Student: The target is the antibiotic biosynthesis monooxygenase from Iodobacter ciconiae.

Target sequence: MVGPVSPPPSNSNKHRPHTMSMYIFATLESLPHTVEEVRAVLRNMAVSSRQEPGCLHYQLLQSAEQPTLLHVFEEYKDAESISAHQASPHYQNYRQIISDKLARQPSVTIMTSLLTDRSGH

Starting nanobody sequence: QVQLVESGGGLVQAGGSLRLSCAASGSIISLYLNGWYRQAPGKQRELVAAITTGGITNYADSVKGRFTISRDNAKNTVYLQMNSLKPGDTAVYYCNLQRFRRGYWQDYWGQGTQVTVSS

Co-folded model of the target and the binder:
């Protein structure tokens, strides 16, 4: 799940063919007894997020060795799409619901691609 | 560390207007998402409107076309213009500011301002 806006600055934000995808990796740790509840909230987030025009990929993952440790890997077509995601009602509702079910604040890393991807998304 | 002060609430007749203000003690330009939430008695707090630093807005369906969120970065203030108010808009309205720093986000909330819409 993604934190507040402000992806890294870019030199060009006006030409779609030159815009690189933006990626997010988020880590959440449930409390010992809330893991199923957190998974359910995150599944609902995945359903809603995948319907966003700018969301190109959204995957929910669980650590094989530590079941309370959950990850979200996300790809957005541009910085504006991340901003739209964060402003959405489903994102804001998720943040209210999840806040008392976690061992600590989610960690969120915003990234850009180092490898060329295919154009046309 | 960041303090939010809401103002502009009050009692108003149905069909009337109010403008809520949320003044922040620090700059709202960098990395902030600002929102207005409301909570009526016995109900969960719900998002009313949100605005990003880039100006992207989103609204609850129940207020679209009637409410407008805006921000004034020079005054570190976020506004909610509420028009065509209905009794169902009666609630405590809370300002929220979300800051993302070093891989983590932080939320700040105001104390709330009461809006009461009489029929």
């Amino acid at each position: 799940m993604v934190g507040p806006v402000s992806p890294p600055p870019s030199n060009s934000n006006k030409h779609r063919p030159h815009t690189m995808s933006m990626y997010i990796f988020a880590t959440l740790e449930s409390l010992p007894h809330t893991v199923e509840e957190v998974r359910a909230v995150l599944r609902n987030m995945a359903v809603s997020s995948r319907q966003e025009p700018g969301c190109l990929h959204y995957q929910l993952l669980q650590s094989a060795e530590q079941p309370t440790l959950l990850h979200v890997f996300e790809e957005y077509k541009d910085a504006e799409s991340i901003s739209a995601h964060q402003a959405s009602p489903h994102y804001q509702n998720y943040r209210q619901i999840i806040s008392d079910k976690l061992a600590r604040q989610p960690s969120v890393t915003i990234m850009t691609s180092l490898l060329t991807d295919r154009s046309g998304h | 560390q960041v303090q939010l002060v809401e103002s502009g609430g009050g009692l108003v007749q149905a069909g009337g207007s109010l403008r809520l203000s949320c003044a922040a003690s620090g700059s709202i330009i960098s990395l902030y998402l600002n929102g207005w939430y409301r909570q009526a008695p016995g109900k969960q707090r719900e998002l009313v409107a949100a605005i990003t630093t880039g100006g992207i807005t989103n609204y609850a369906d129940s207020v679209k076309g009637r409410f407008t969120i805006s921000r004034d970065n020079a005054k570190n203030t976020v506004y909610l213009q509420m028009n065509s108010l209905k009794p169902g808009d009666t609630a405590v309205y809370y300002c929220n500011l979300q800051r993302f720093r070093r891989g983590y986000w932080q939320d700040y909330w105001g104390q709330g301002t009461q809006v009461t819409v009489s029929s």

Every structure and binding outcome here is computed, and none comes from a measurement.

The first round is A50G in the binder's CDR2, numbering straight along each chain. Is it harmful or helpful to the complex?

Tutor: Harmful, by prediction. Glycine removes a methyl group and loosens the backbone, but neither version settles into a reliable position on the target, so no contact explains the loss. The starting sequence remains the working design.

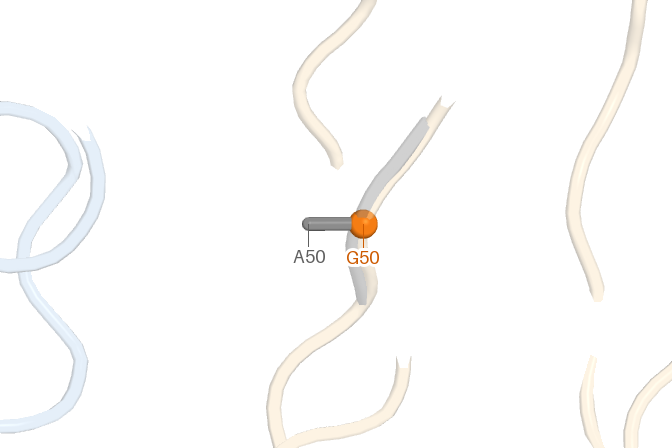
A50G with the old binder laid onto the new pose and no target residue near enough to draw; close-ups show old side chains in gray, new ones in orange and target residues in blue. Dashes in these pictures mark polar contacts in a single prediction; the text follows the consensus of the predictions, so the two can differ.

Student: Would A50L be preferred over the working design?

Tutor: No, neither is predicted to bind better. The larger hydrophobic side chain leaves the binder's placement just as uncertain, so A50 stays.

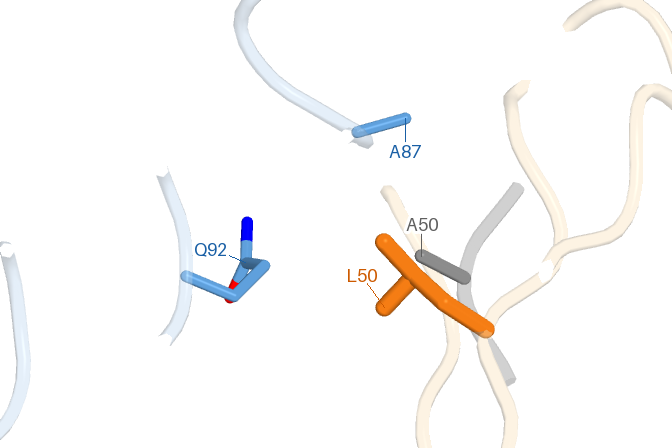
A50L with target A87 and Q92.

Student: What does Y104T, in CDR3, do to binding?

Tutor: It weakens predicted binding. A broad aromatic ring gives way to a small polar side chain, though without a dependable pose I cannot say what the ring touches. Y104 stays.

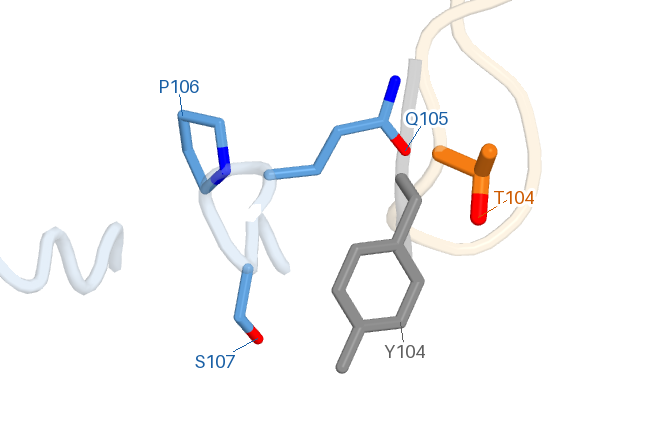
Y104T with target Q105, P106 and S107.

Student: Is L33V, in CDR1, harmful or helpful?

Tutor: Helpful in the prediction, and it enters the working design. The binder now takes a definite position, with V33 against S83, Q86 and A87 on a target helix. The shorter side chain may let that helix come closer than leucine allows.

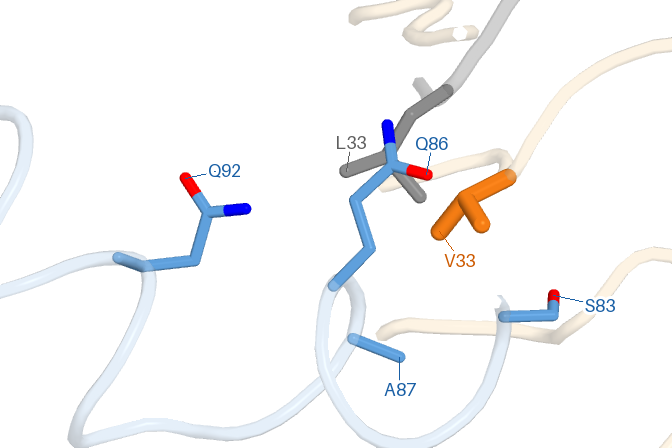
L33V with target S83, Q86, A87 and Q92.

Student: Would a variant with T52I and T53K in CDR2 and R99D in CDR3 be preferred?

Tutor: No, the working design is predicted to bind far better. Its T52 hydrogen-bonds to target E80 and rests against S83 and A84, its T53 bonds to target S83 through both backbone and side chain, and its R99 grazes target Q86. The variant removes both hydroxyls, reverses a charge and has no convincing pose. I cannot divide the blame among the edits.

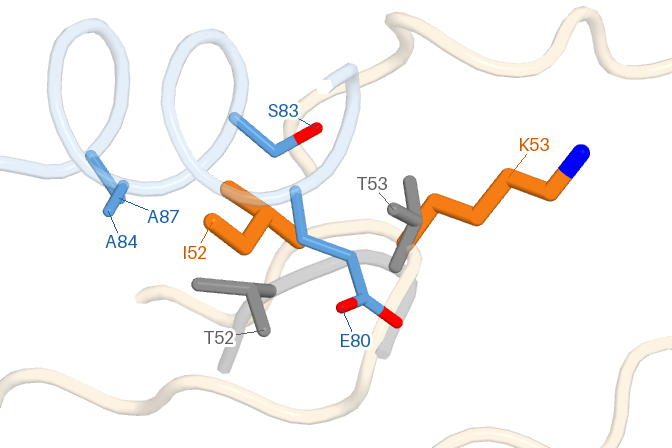
T52I and T53K with target E80, S83, A84 and A87.

Student: What does G54R, in CDR2, do?

Tutor: It sharply weakens predicted binding. The backbone of G54 hydrogen-bonds to target E80, and with arginine the complex is no longer well defined. Arginine might seem a natural partner for glutamate, but this turn probably needs glycine's small size or backbone freedom, so G54 stays.

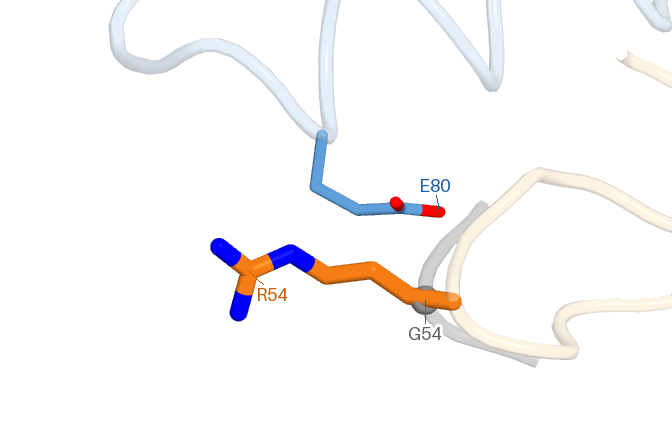
G54R with target E80.

Student: Are T53P in CDR2 with F100Y and G103P in CDR3 harmful or helpful?

Tutor: Very helpful, as modelled, and all three join the working design. P53 gives up the bonds to target S83 and only brushes it and E80. Y100 keeps phenylalanine's contact with V108 and I110 on a target strand and adds a hydrogen bond to the V108 backbone. P103 retains glycine's backbone-to-backbone bond with V108 and also leans on target S107.

Nearby, binder Y104 gains contact with target P106 and S107, while binder W105 reaches target I82 and loses a bond to Y91. CDR3 seems better seated, but this round cannot credit any single edit.

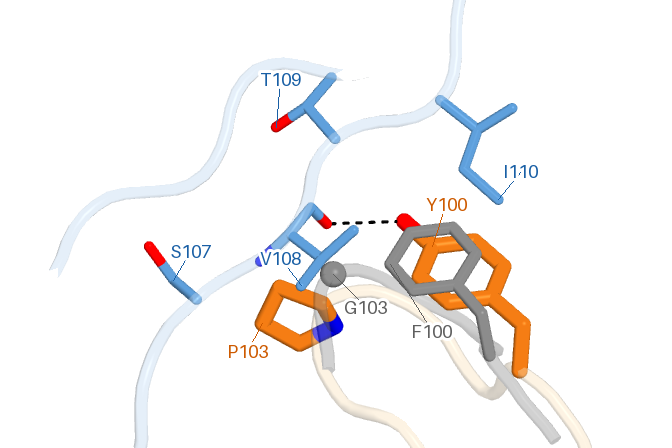
F100Y and G103P with target S107, V108, T109 and I110.

Student: Would Q98N, in CDR3, be preferred?

Tutor: No, the working design is far ahead in predicted binding. Q98 hydrogen-bonds to target Q86 and Q92, whereas N98 bonds to Q92 and R95, and the pose shifts. Binder V33 leaves target S83 and A87, and binder Y37 moves from target Q92 to Q96. New contacts with target A87 and S88 do not compensate. Glutamine's extra carbon probably lets the amide reach its partners without displacing the binder.

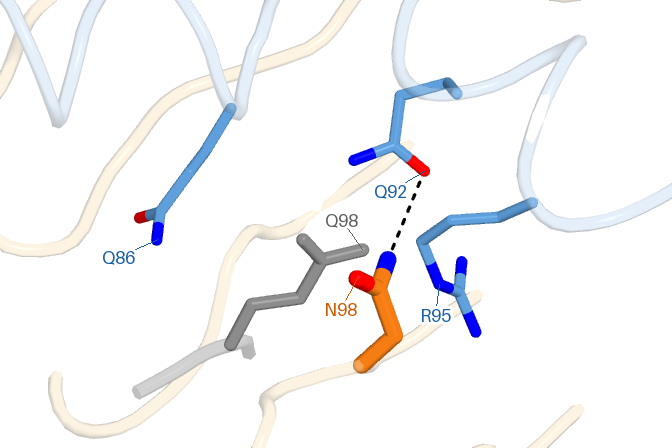
Q98N with target Q86, Q92 and R95.

Student: What do T52I, Y104I and D107N do together?

Tutor: They greatly weaken predicted binding, and the pose becomes unreliable. The edits remove the hydroxyl suited to bonding with target E80, the ring lying along target Q105, P106 and S107, and the charge behind the salt bridge from CDR3's D107 to target R95. Any of these could matter, and none of the edits is kept.

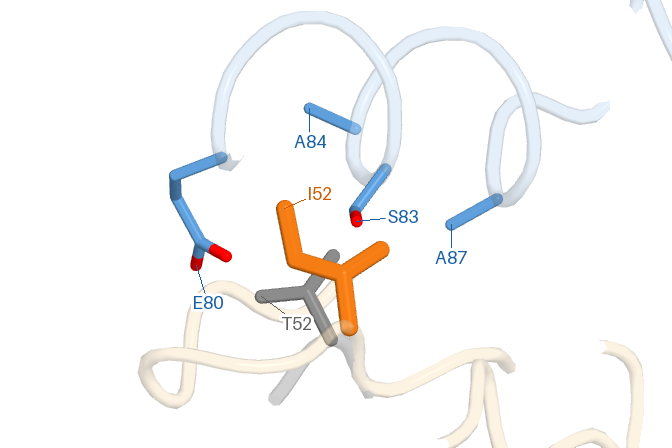
T52I laid onto the earlier design's pose, with target E80, S83, A84 and A87.

Student: Is Y100F, a return to phenylalanine, harmful or helpful?

Tutor: Very harmful, by prediction. The ring still meets target V108 and I110, but the hydrogen bond to the V108 backbone goes. Binder P103 also loses its bond to V108, and binder Y104 comes away from target P106 and S107. The hydroxyl appears to anchor the neighboring loop to the strand, so Y100 stays.

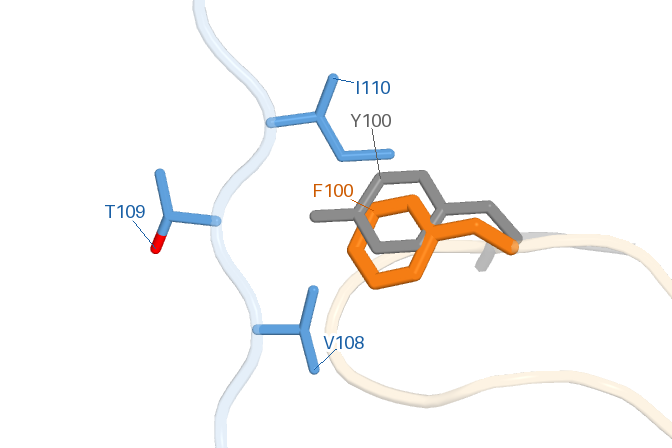
Y100F with target V108, T109 and I110.

Student: Would G54Q, Q98G and D107Q together be preferred?

Tutor: No, the working design is expected to bind much better. The variant alters the turn that bonds to target E80, deletes the amide that reaches target Q86 and Q92, and neutralizes the partner of target R95. No trustworthy pose remains, and the three effects cannot be separated.

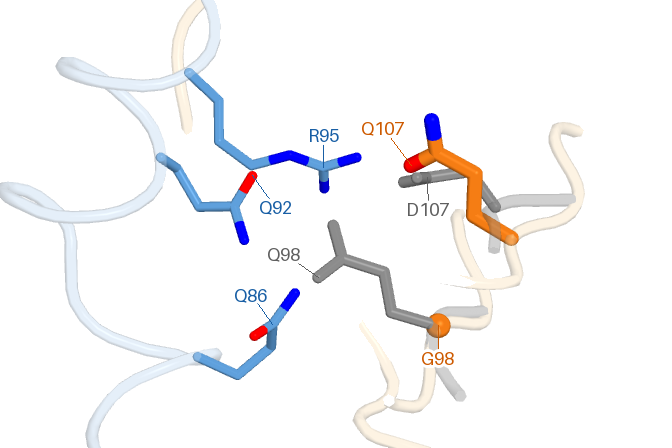
Q98G and D107Q laid onto the earlier design's pose, with target Q86, Q92 and R95.

Student: What does P103G, a return to glycine, do?

Tutor: It weakens predicted binding severely. P103 touches target S107 and bonds to the V108 backbone, while G103 holds no lasting contact. Binder Y104 also loses target Q105 and S107, and binder W105 loses target I82. Proline's rigidity probably holds CDR3 in a shape that fits the strand, so it stays.

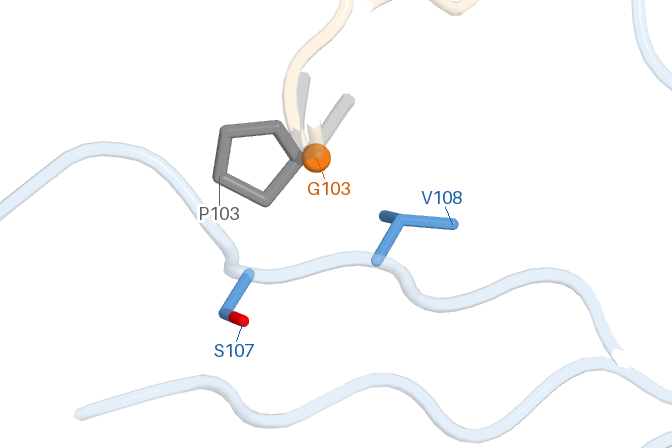
P103G with target S107 and V108.

Student: Is Y32R, in CDR1, harmful or helpful?

Tutor: Helpful in the model, so the working design takes it. Y32 has no persistent contact, while R32 hydrogen-bonds to target S83 through its backbone. Binder L31 gains target A79 and I82, and target P89 trades binder L47 for N58. Since the new bond does not use arginine's side chain, the benefit may come from how CDR1 sits.

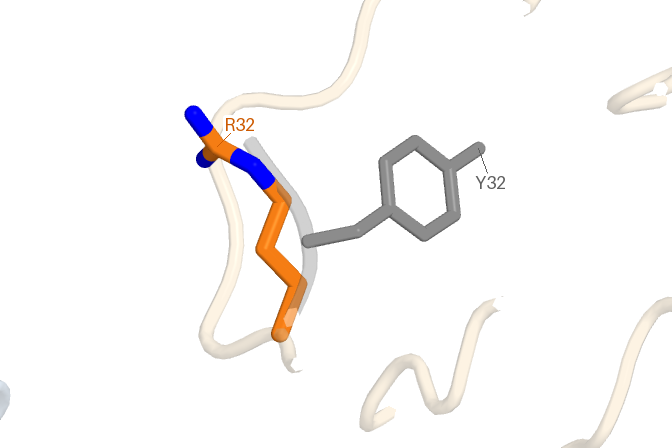
Y32R, with no target residue near enough to draw.

Student: Would Y104K be preferred?

Tutor: No, the working design has much stronger predicted binding. Lysine makes a hydrogen bond to target Q105 but gives up the ring's contact along Q105, P106 and S107. Binder W105 loses its backbone bond to target Q105 too. This stretch seems to want a broad, flat side chain, which would also fit the threonine result.

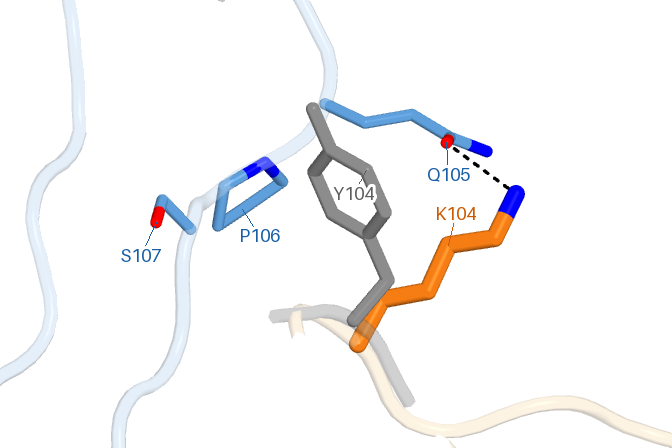
Y104K with target Q105, P106 and S107.

Student: What does W105Y, in CDR3, do?

Tutor: It weakens predicted binding. Tryptophan touches target I82, Q86 and V108, spanning helix and strand. Tyrosine keeps the latter two and the backbone bond to target Q105, and adds a bond to Q86, but it misses I82. The larger ring's hydrophobic reach appears to be worth more, so W105 stays.

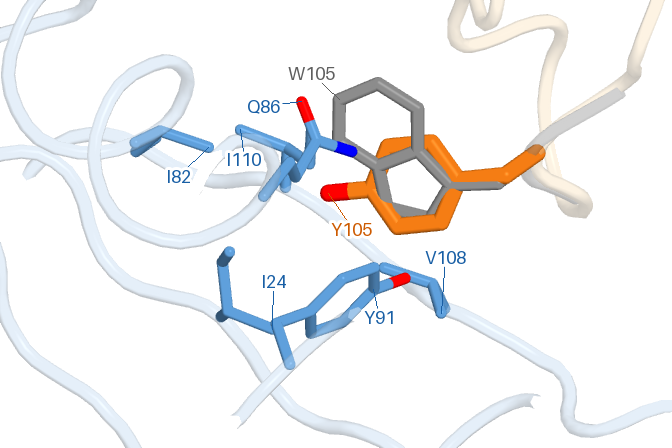
W105Y with target I24, I82, Q86, Y91, V108 and I110.

Student: Are L31I in CDR1, Y100G and D107P harmful or helpful together?

Tutor: Very harmful, as computed, and they are dropped. They reshape the side chain against target A79 and I82, remove the ring against V108 and I110, and eliminate the salt bridge to R95. The binder has no settled placement. Losing Y100 could be enough, given the phenylalanine result, but it is not isolated here.

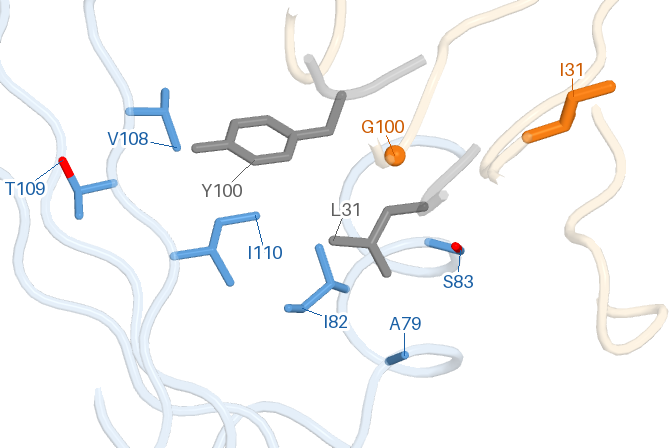
L31I and Y100G laid onto the earlier design's pose, with target A79, I82, S83, V108, T109 and I110.

Student: Would T52N alone be preferred?

Tutor: No, the working design is predicted to bind far better. Threonine bonds to target E80 while fitting against S83 and A84, and with asparagine the pose becomes uncertain. Polarity alone seems insufficient. The spot probably needs both threonine's compact shape and its hydroxyl, which is consistent with the variants containing isoleucine.

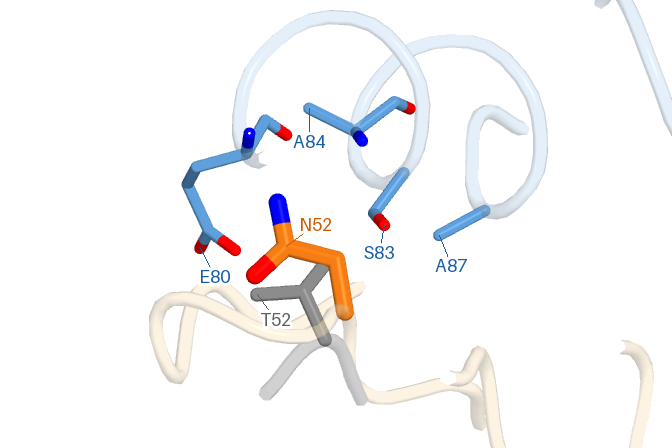
T52N laid onto the earlier design's pose, with target E80, S83, A84 and A87.

Student: What does L31V do?

Tutor: It weakens predicted binding, so L31 stays. Both side chains touch target A79 and I82, and binder W105 even gains target I110, so the contacts do not explain the loss. Leucine may simply fill the space better.

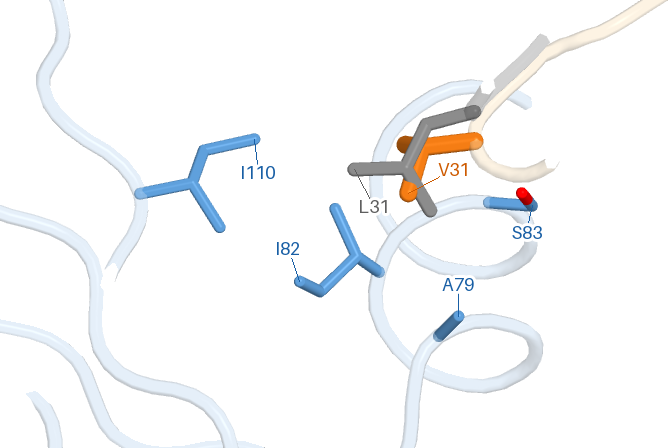
L31V with target A79, I82, S83 and I110.

Student: Are L31S, P53S and Y104D harmful or helpful together?

Tutor: Very harmful, by prediction. S31 leaves target A79 and I82, S53 skims E80 and S83 as proline does, and D104 keeps only Q105. Binder R32 and W105 lose their backbone bonds to target S83 and Q105, and binder T52 loses target A84. Stripping two large side chains is a plausible cause, though the shares are unknown, and none of the edits is kept.

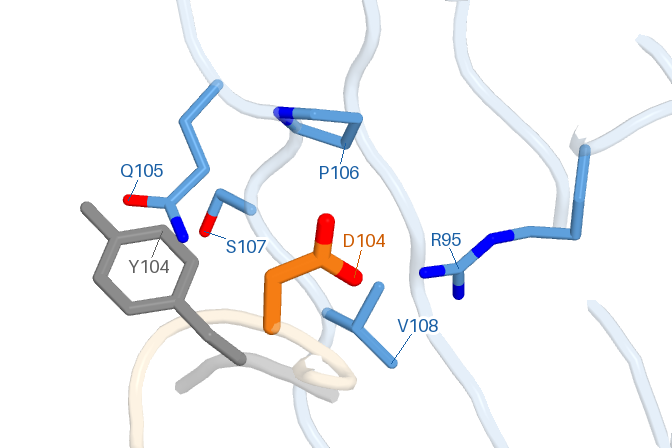
Y104D with target R95, Q105, P106, S107 and V108.

Student: Which design is best overall?

Tutor: The working design carrying Y32R, L33V, T53P, F100Y and G103P. It has a confidently modelled interface and far better predicted binding than the start.

Its sequence is: QVQLVESGGGLVQAGGSLRLSCAASGSIISLRVNGWYRQAPGKQRELVAAITPGGITNYADSVKGRFTISRDNAKNTVYLQMNSLKPGDTAVYYCNLQRYRRPYWQDYWGQGTQVTVSS

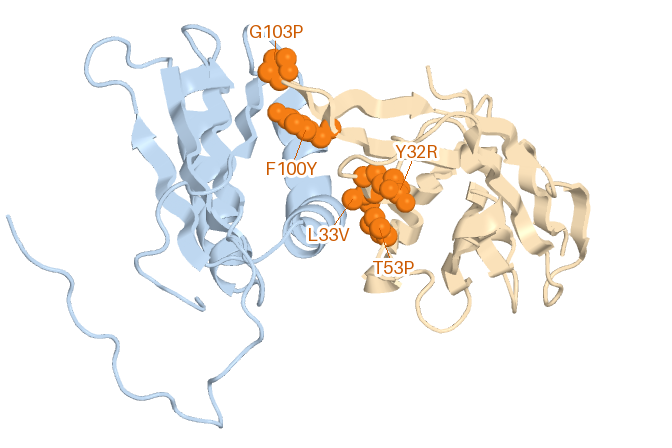
The whole final complex, with the target pale blue, the binder pale orange and side chains that differ from the start as orange spheres.

Student: What does this target want from a binder?

Tutor: The predictions favor a binder that covers the helical surface from target A79 to Q96 while CDR3 holds the loop and strand from target Q105 to I110. On that strand side, they favor tyrosine at binder position 100 for its ring and hydroxyl, rigid proline at 103, a broad ring at 104, and tryptophan at 105 to reach across to the helix.

Against the helix, they favor leucine at binder position 31, arginine over tyrosine at 32, and compact valine at 33, with threonine at 52 and glycine at 54 bonding to target E80. Binder position 98 suits glutamine, which reaches target Q86 and R95 in the final model. Binder D107 pairs with R95, and framework Y37, Q44 and R45 bond to target Q92 or Q96, though no single edit tests these. The value of binder P53 is likewise unresolved.

The predictions argue against crowding binder positions 33 and 54, replacing T52, shortening 31 or 98, or making 103 flexible. They also discourage giving up aromatic contact at 104 or 105 for a new hydrogen bond.